Target, a signal peptide containing protein from Streptococcus gallolyticus: MKKLKKWLIFSMSLVVLCLGYFTVRHYIIHNIFDEIYYNQKNSLGTPALERIEGVSNPAGREPTGDQISEVYDLDNLPSGITDIDFSFNFSEEYGNNTQFTIVIKQVLADDSIEVTTSYNYHSKTKTLDRVLWVKDETSGLTSNKEDVINVLEKKGTTYKKFTKKSDNILKSIVLKDWCSVYHSRYSPDDWGDVTVKSRWED

Starting design, an 83-residue minibinder: RRERRRERRLEFLLDFLRELANKDKGTKRRKLEFARDAGFLNDPFDPDELDELYKRAAARGANEEDIRDLINFIITDDRERRR

Co-folded model of the target and the binder:
């Protein structure tokens, strides 16, 4: 009786420790952007992003030495979208808290203006900082809140409408493609624990 | 289509150089760091593109030091991210 109970307690303790170990490792991945980041950082071969048709490293076919960028081929982008790219930061000393950026470029008003939207992911705060860049005739290139809103309204949209459209491109193209090539714990409709925030230049 | 993307990228960087003009050194640094942190300068390094940026910026009368500072910032940023 006591020998059998000791073996049962020891076995249960090992199971608890194993479950604790896997649970702690599970806490590294909190959302779909953590998945993308750690797959890219820890890839021993071709990153899952490059399994998406038309996505490649612009520096060439040597992914192990230069996996810091991935770019959609223009031929694989819908009309009105002129760029989707990824830029990764693998250095702990660089970028303070930005693990990577997704850039989406869109044209407005018959190609009269291009808006650059960057989504900057921060793992410590689980935030996706959204920044818009526009060219203003008076201020030049700007990401200042009032300037950006004014340019968007002159072109027949609003900040709210434009960012909703941009966020939908992120969801319906980028995250959908990710889930098609990677067995994600998340989906385009369920990103996990992450918050989108707007960021402006002063 | 790829040439249009390259042209828009170069135009964007030329506009950024113009934005830096007549700013003090501290303001230039803050704008570069904001652009880096917001992903603006994260496009892949291509020596031919940087040479073309230099040529076009110089032709537009941009200050050579500002051109060099932007190019060096892009190169340093790319190297640090790879580290």
């Amino acid at each position: 009786m006591k020998k059998l109970k000791k073996w049962l307690i020891f076995s249960m303790s090992l199971v608890v420790l194993c479950l604790g170990y896997f649970t702690v490792r599970h806490y590294i991945i909190h959302n779909i952007f953590d998945e993308i980041y750690y797959n890219q950082k820890n890839s021993l071969g071709t990153p899952a992003l490059e399994r998406i048709e038309g996505v490649s490293n612009p520096a060439g076919r040597e992914p192990t030495g230069d996996q810091i960028s991935e770019v959609y081929d223009l031929d694989n982008l819908p009309s009105g979208i002129t760029d989707i790219d990824f830029s990764f930061n693998f250095s702990e000393e660089y970028g303070n808290n930005t693990q990577f950026t997704i850039v989406i470029k869109q044209v407005l008003a018959d190609d009269s203006i291009e808006v650059t939207t960057s989504y900057n992911y921060h793992s410590k705060t689980k935030t996706l900082d959204r920044v818009l860049w526009v060219k203003d005739e008076t201020s030049g290139l700007t990401s200042n809140k009032e300037d950006v809103i004014n340019v968007l309204e002159k072109k027949g949209t609003t900040y709210k409408k434009f960012t909703k459209k941009s966020d939908n491109i992120l969801k319906s193209i980028v995250l959908k493609d990710w889930c098609s090539v990677y067995h994600s714990r998340y989906s385009p409709d369920d990103w996990g624990d992450v918050t989108v925030k707007s960021r402006w230049e002063d | 289509r790829r040439e249009r993307r390259r042209e828009r990228r170069l135009e964007f960087l030329l506009d950024f150089l113009r934005e830096l003009a007549n700013k003090d050194k501290g303001t230039k640094r803050r704008k570069l760091e904001f652009a880096r942190d917001a992903g603006f300068l994260n496009d892949p390094f291509d020596p031919d593109e940087l040479d073309e940026l230099y040529k076009r910026a110089a032709a537009r009368g941009a200050n050579e030091e500002d051109i060099r500072d932007l190019i060096n910032f892009i190169i340093t940023d790319d190297r640090e991210r790879r580290r």

The site spans several strands of the target and their adjoining loops. Binder helices 1 and 2 and the loop after helix 2 meet a largely nonpolar patch formed by target Val131, Trp133 and Leu141, with the charged Lys135 and Glu201 nearby. The start of helix 1 lies by target Val71 and Asp83, and helix 4 rests against target Tyr94. All structures and effects described here are unverified predictions from a structural model, not measurements. Each round alters the parent, meaning the best design so far.

When Phe40Tyr is introduced into the starting design, predicted binding declines. Binder Phe40, in the loop after helix 2, lies against target Trp133. The variant cannot be placed reliably, so its contacts are unknown, but the added hydroxyl may be poorly accommodated beside this nonpolar surface. The parent is kept.

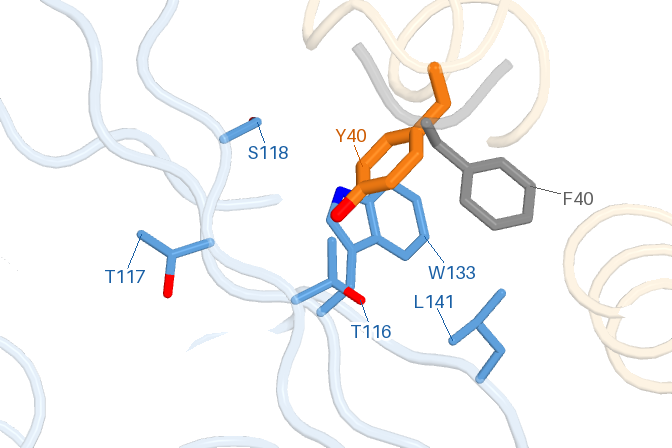
Phe40Tyr near target Thr116, Ser118 and Trp133, with the old side chain gray, the new one orange and target residues blue. Dashes in these pictures mark polar contacts in a single prediction; the text counts only contacts that most of the models share.

For the Asp37Leu + Phe40Leu variant, the predicted strength of binding shrinks. In the parent, Asp37 of helix 2 only grazes target Thr98, Asn120 and Arg199, while Phe40 meets Trp133. The model again finds no dependable arrangement, and neither leucine can be singled out as the cause. Both are dropped.

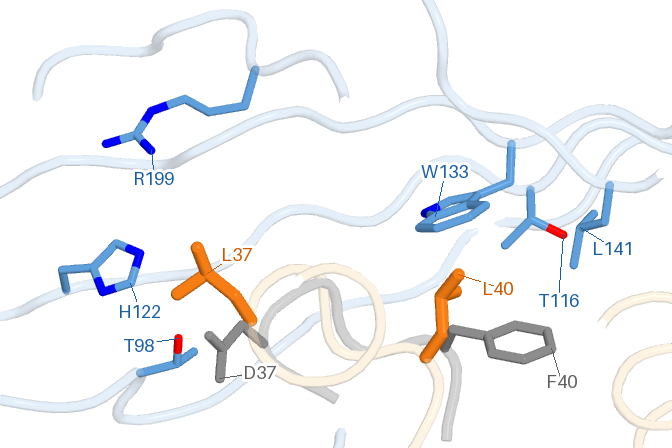
Asp37Leu + Phe40Leu near target Thr98, Thr116, Trp133 and Arg199.

Asp15Leu, in helix 1, is predicted to strongly disfavor binding. Binder Asp15 touches target Leu141 and forms a salt bridge with Lys135. The variant's position is uncertain, but leucine cannot pair with a charge, which suggests that the salt bridge is worth more than added nonpolar surface. Asp15 stays.

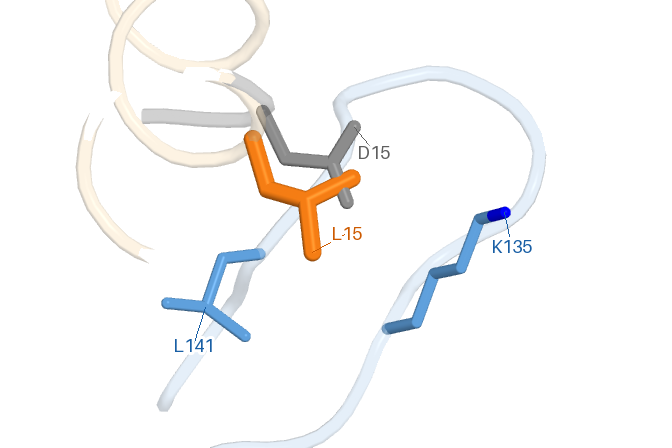
Asp15Leu beside target Lys135 and Leu141.

When the loop receives Asp43Ala + Phe45Asp, predicted binding improves. Binder Asp43 sits close to the like charge of target Asp85, whereas Ala43 rests against Gln67. Phe45 has no consistent partner, but Asp45 meets target Pro58. Binder Asn42 also gains a hydrogen bond to target Ser87, while binder Arg82 loses its salt bridge to Asp66. Relief of repulsion is a plausible cause, although the two substitutions are not separated. This variant becomes the parent.

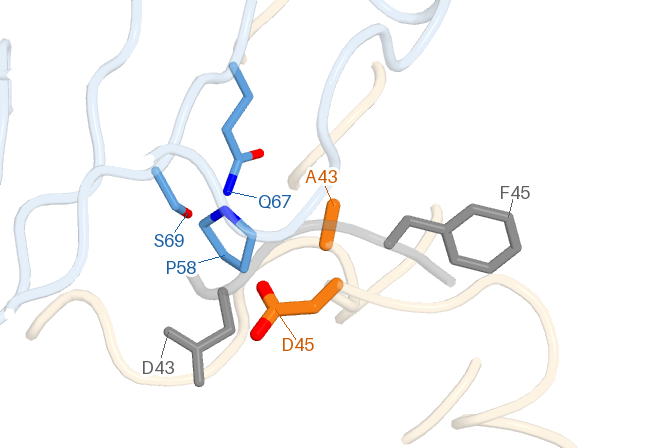
Asp43Ala + Phe45Asp near target Pro58, Gln67 and Ser69, with the old binder laid onto the new pose.

For Glu19Tyr + Phe34Tyr, computed binding weakens. In helix 1, Glu19 contacts target Gly140 and Leu141, and Tyr19 contacts Trp133 and Leu141. In helix 2, Phe34 nestles among target Val131, Trp133, Ser143, Arg199, Trp200 and Glu201, whereas Tyr34 merely brushes Glu201. The binder shifts, and its Arg5 trades target Val71 and Asp85 for Tyr72 and Leu74. The pocket may not accept a hydroxyl, though Tyr19 could also be responsible. The parent is retained.

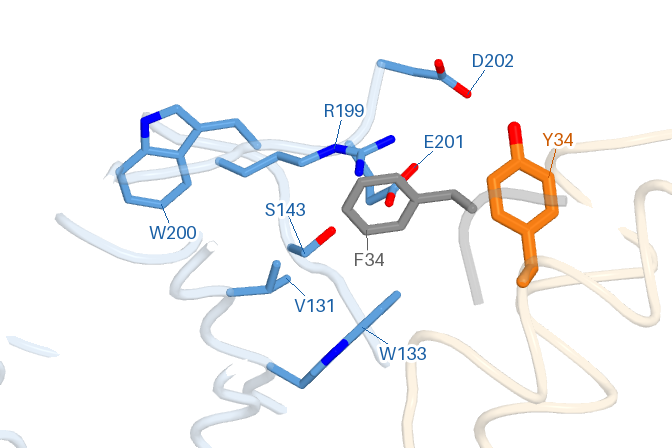
Phe34Tyr with target Val131, Trp133, Ser143, Trp200 and Glu201.

Arg8Asn, in helix 1, disfavors binding in the model. Binder Arg8 lies along target Thr82 and hydrogen-bonds to its backbone. Asn8, probably too short to do the same, makes only slight contact with Lys105. Binder Arg4 takes over the hydrogen bond, apparently without making up the loss, and Arg8 is kept.

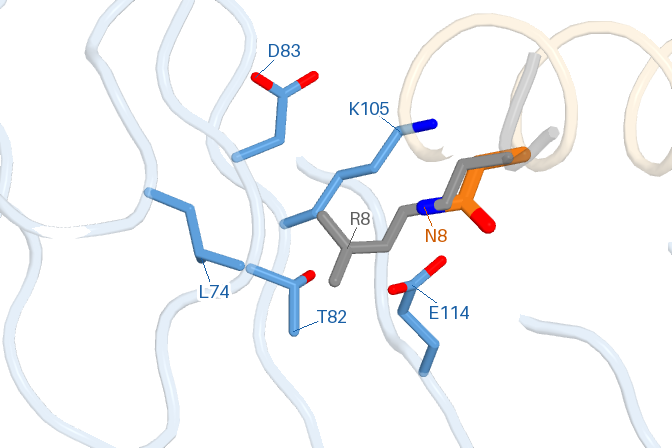
Arg8Asn near target Thr82, Lys105 and Glu114.

When Phe40Met is introduced, predicted binding improves greatly. Phe40 contacts target Thr116, Ser118 and Trp133 in this parent, and Met40 keeps Thr116 and Trp133. Binder Phe16 loses contact with Trp133, and binder Arg18 is no longer close to the like charge of Lys135. These changes hardly explain so large a gain. A flexible, unbranched side chain may fit here better than an aromatic ring or branched leucine. Met40 is carried forward.

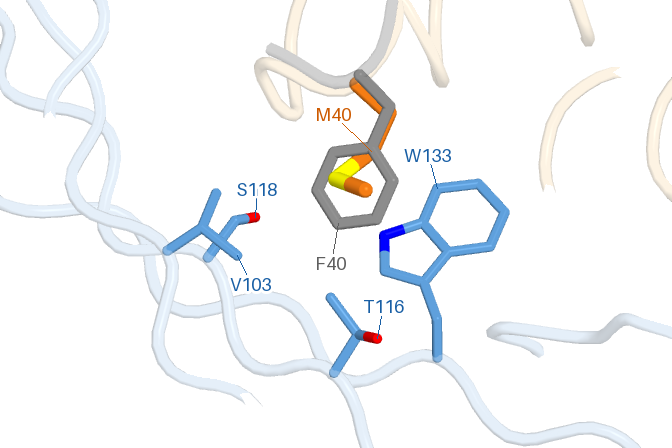
Phe40Met with target Val103, Thr116, Ser118 and Trp133.

For Leu32Phe + Asp45Asn, the predicted strength of binding persists at about the same level. Position 32, in helix 2, has no lasting contact with either side chain. Asn45 loosely skims target Pro58, Ala59, Arg61 and Ser69 where Asp45 rested on Pro58, so the negative charge seems dispensable. The parent is unchanged.

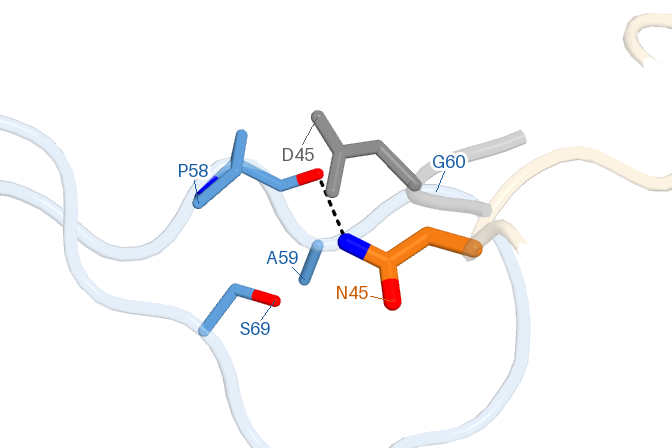
Asp45Asn near target Pro58, Ala59 and Ser69.

Ala38Ser, in helix 2, has a roughly neutral influence on predicted binding. Ala38 touches target Val131 and Trp133, and its backbone hydrogen-bonds to Ser118 and Asn120. Ser38 keeps Val131 and Ser118 and forms a hydrogen bond to Trp133, but loses the one to Asn120. The exchange appears about even, and Ala38 stays.

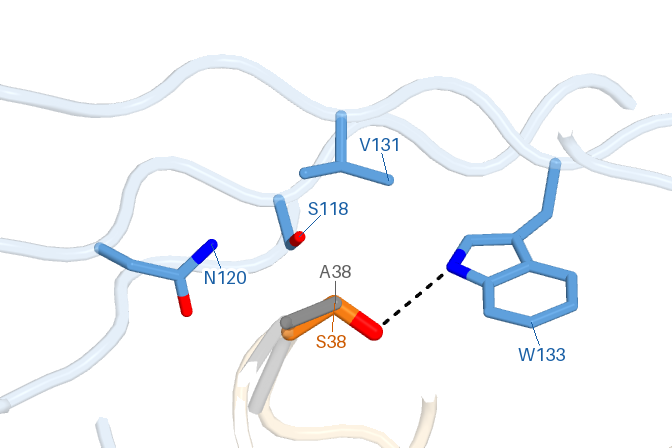
Ala38Ser with target Ser118, Asn120, Val131 and Trp133.

With Glu19Asp + Asp45Gln in the parent, predicted binding declines. The shorter Asp19 gives up the fit against target Gly140 and Leu141, only grazing Ser139 and Leu141. Gln45 extends from target Pro58 to Ala59 and hydrogen-bonds to Ser69. Lost reach at position 19 may outweigh these additions, but neither substitution is tested alone. Both are discarded.

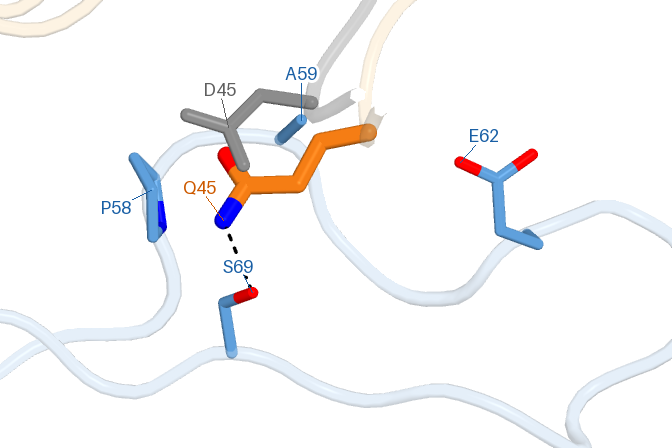
Asp45Gln near target Pro58, Ala59 and Ser69.

For Phe16Arg, in helix 1, modelled binding weakens. Phe16 lies against target Leu141, whereas Arg16 meets Trp133 and forms a salt bridge with Glu201. Binder Glu19 also ends up near the like charge of Glu201. The new ion pair seems not to repay this repulsion and the lost nonpolar contact, so Phe16 remains.

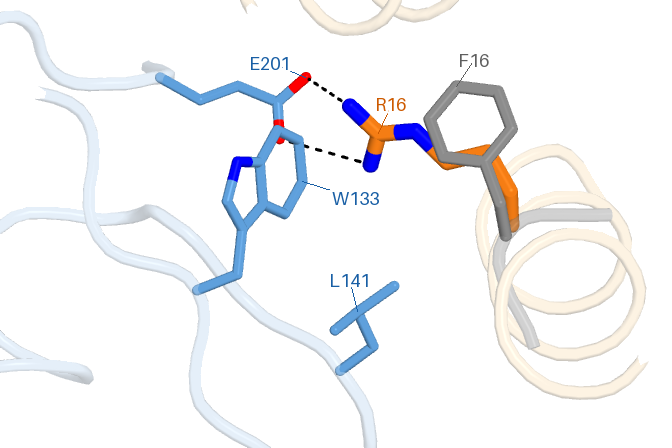
Phe16Arg with target Trp133, Leu141 and Glu201.

Ala38Arg + Asp78Asn is predicted to disfavor binding. Arg38 forms a salt bridge with target Asp129, but approaches the positive Arg199 and loses the backbone hydrogen bonds of Ala38. In helix 4, Asn78 touches target Gln67 where Asp78 had no regular partner. The binder shifts, separating its Phe12 from target Trp133 and its Phe34 from Ser143. Crowding at position 38 is a likely, though not isolated, cause. The parent stands.

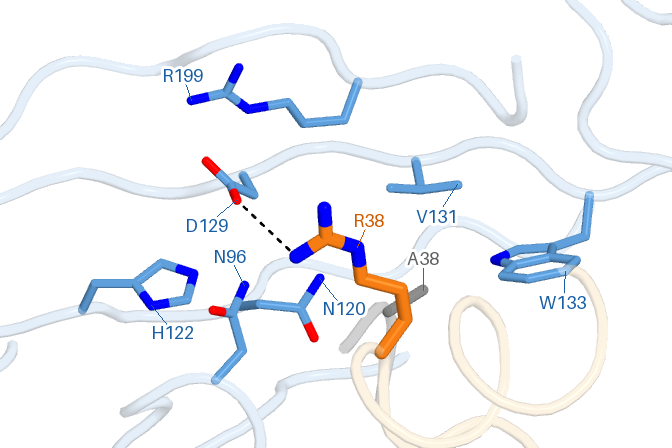
Ala38Arg with target Asn120, Asp129, Trp133 and Arg199.

When Thr76Lys is introduced into helix 4, predicted binding holds steady. Neither side chain engages the target consistently, which probably explains why the added charge matters little. Thr76 is retained.

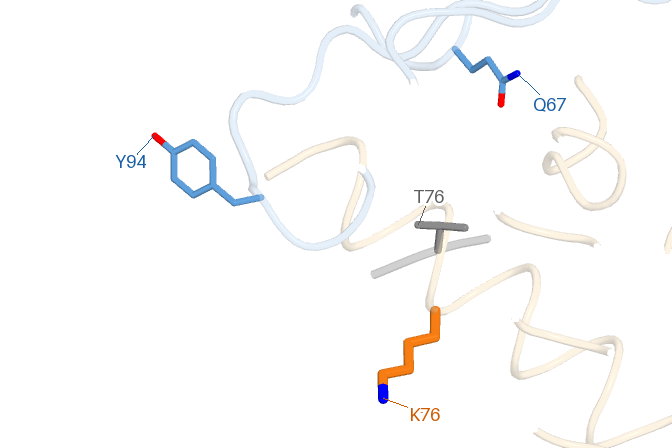
Thr76Lys with target Gln67 and Tyr94.

For Glu19Thr + Lys31Val, the computed strength of binding falls. Thr19 hydrogen-bonds to the backbone of target Leu141 in place of the close fit of Glu19 against Gly140 and Leu141. In helix 2, Val31 cannot reproduce the salt bridge from Lys31 to target Glu201. Either loss could account for the result, and neither substitution is kept.

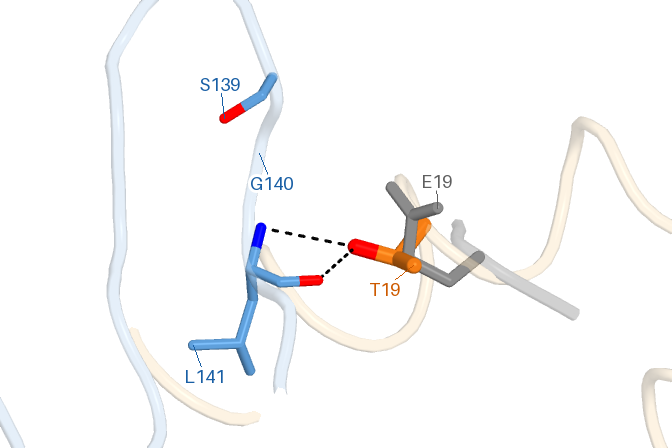
Glu19Thr beside target Ser139, Gly140 and Leu141.

Arg5His + Ala35Leu favors binding in the model. In helix 1, His5 still rests on target Val71 and Asp85 but lacks the salt bridges of Arg5 to Asp83 and Asp85. In helix 2, Leu35 loses the contact of Ala35 with Trp133. Elsewhere, binder Phe12 gains target Thr116 and binder Met40 gains Val103. The benefit may come from this closer nonpolar fit, since the direct contacts do not explain it. The pair is adopted together.

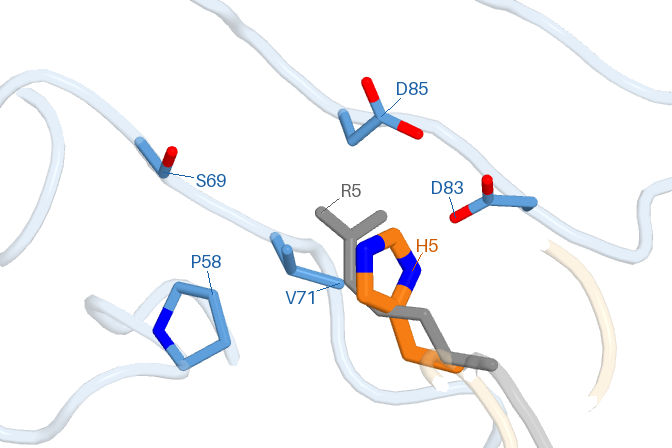
Arg5His near target Val71, Asp83 and Asp85.

When Arg2Ile + Arg81Lys is introduced, predicted binding declines. In helix 1, Ile2 still touches target Pro58 but cannot hydrogen-bond to its backbone as Arg2 does. In helix 4, Lys81 stays against target Asn89 and Tyr94, but the backbone hydrogen bonds from position 81 to Phe90 and Ser91 disappear. Binder Met40 also loses Thr116, and Arg82 loses a salt bridge it had regained with Asp66. Both ends of the binder may be loosened, and the parent is kept.

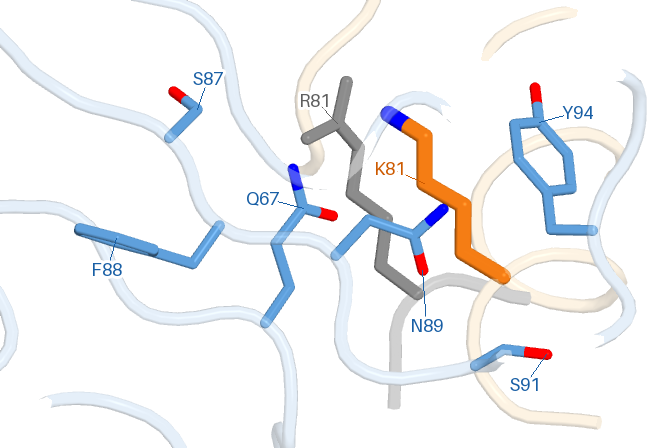
Arg81Lys with target Phe88, Asn89, Ser91 and Tyr94.

The best design overall carries Arg5His + Ala35Leu + Phe40Met + Asp43Ala + Phe45Asp. It is predicted to bind far better than the starting design, with a confidently modelled interface.

Final design: RRERHRERRLEFLLDFLRELANKDKGTKRRKLEFLRDAGMLNAPDDPDELDELYKRAAARGANEEDIRDLINFIITDDRERRR

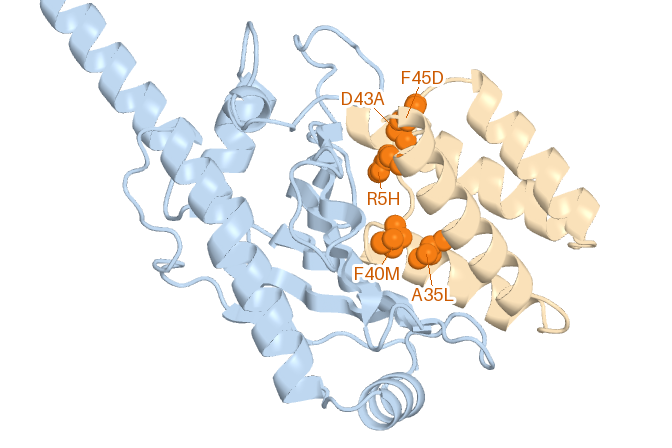
The whole final complex, with the target pale blue, the binder pale orange and side chains that differ from the start shown as orange spheres.

For this target, the predictions favor a nonpolar core around its Trp133 and Leu141, supplied by binder Phe12, Phe34 and Met40, with Phe16 also worth keeping. Methionine at position 40 is the clearest single gain, and position 38 appears to need a small residue, alanine or serine. Around this core, the model favors Asp15 paired with target Lys135 and a long Arg8 reaching Thr82. Paired substitutions give less certain support for Glu19 against target Gly140 and Leu141, Lys31 by Glu201, Arg2 at Pro58, Arg81 by Tyr94, and His5 together with Leu35. Positions 32 and 76 seem tolerant.

The predictions argue against tyrosine at position 40 and a nonpolar replacement for Asp15, and more tentatively against tyrosine at 34, bulk at 38 and an acid at 43 near target Asp85. A new salt bridge is not expected to help when it comes at the expense of the nonpolar core.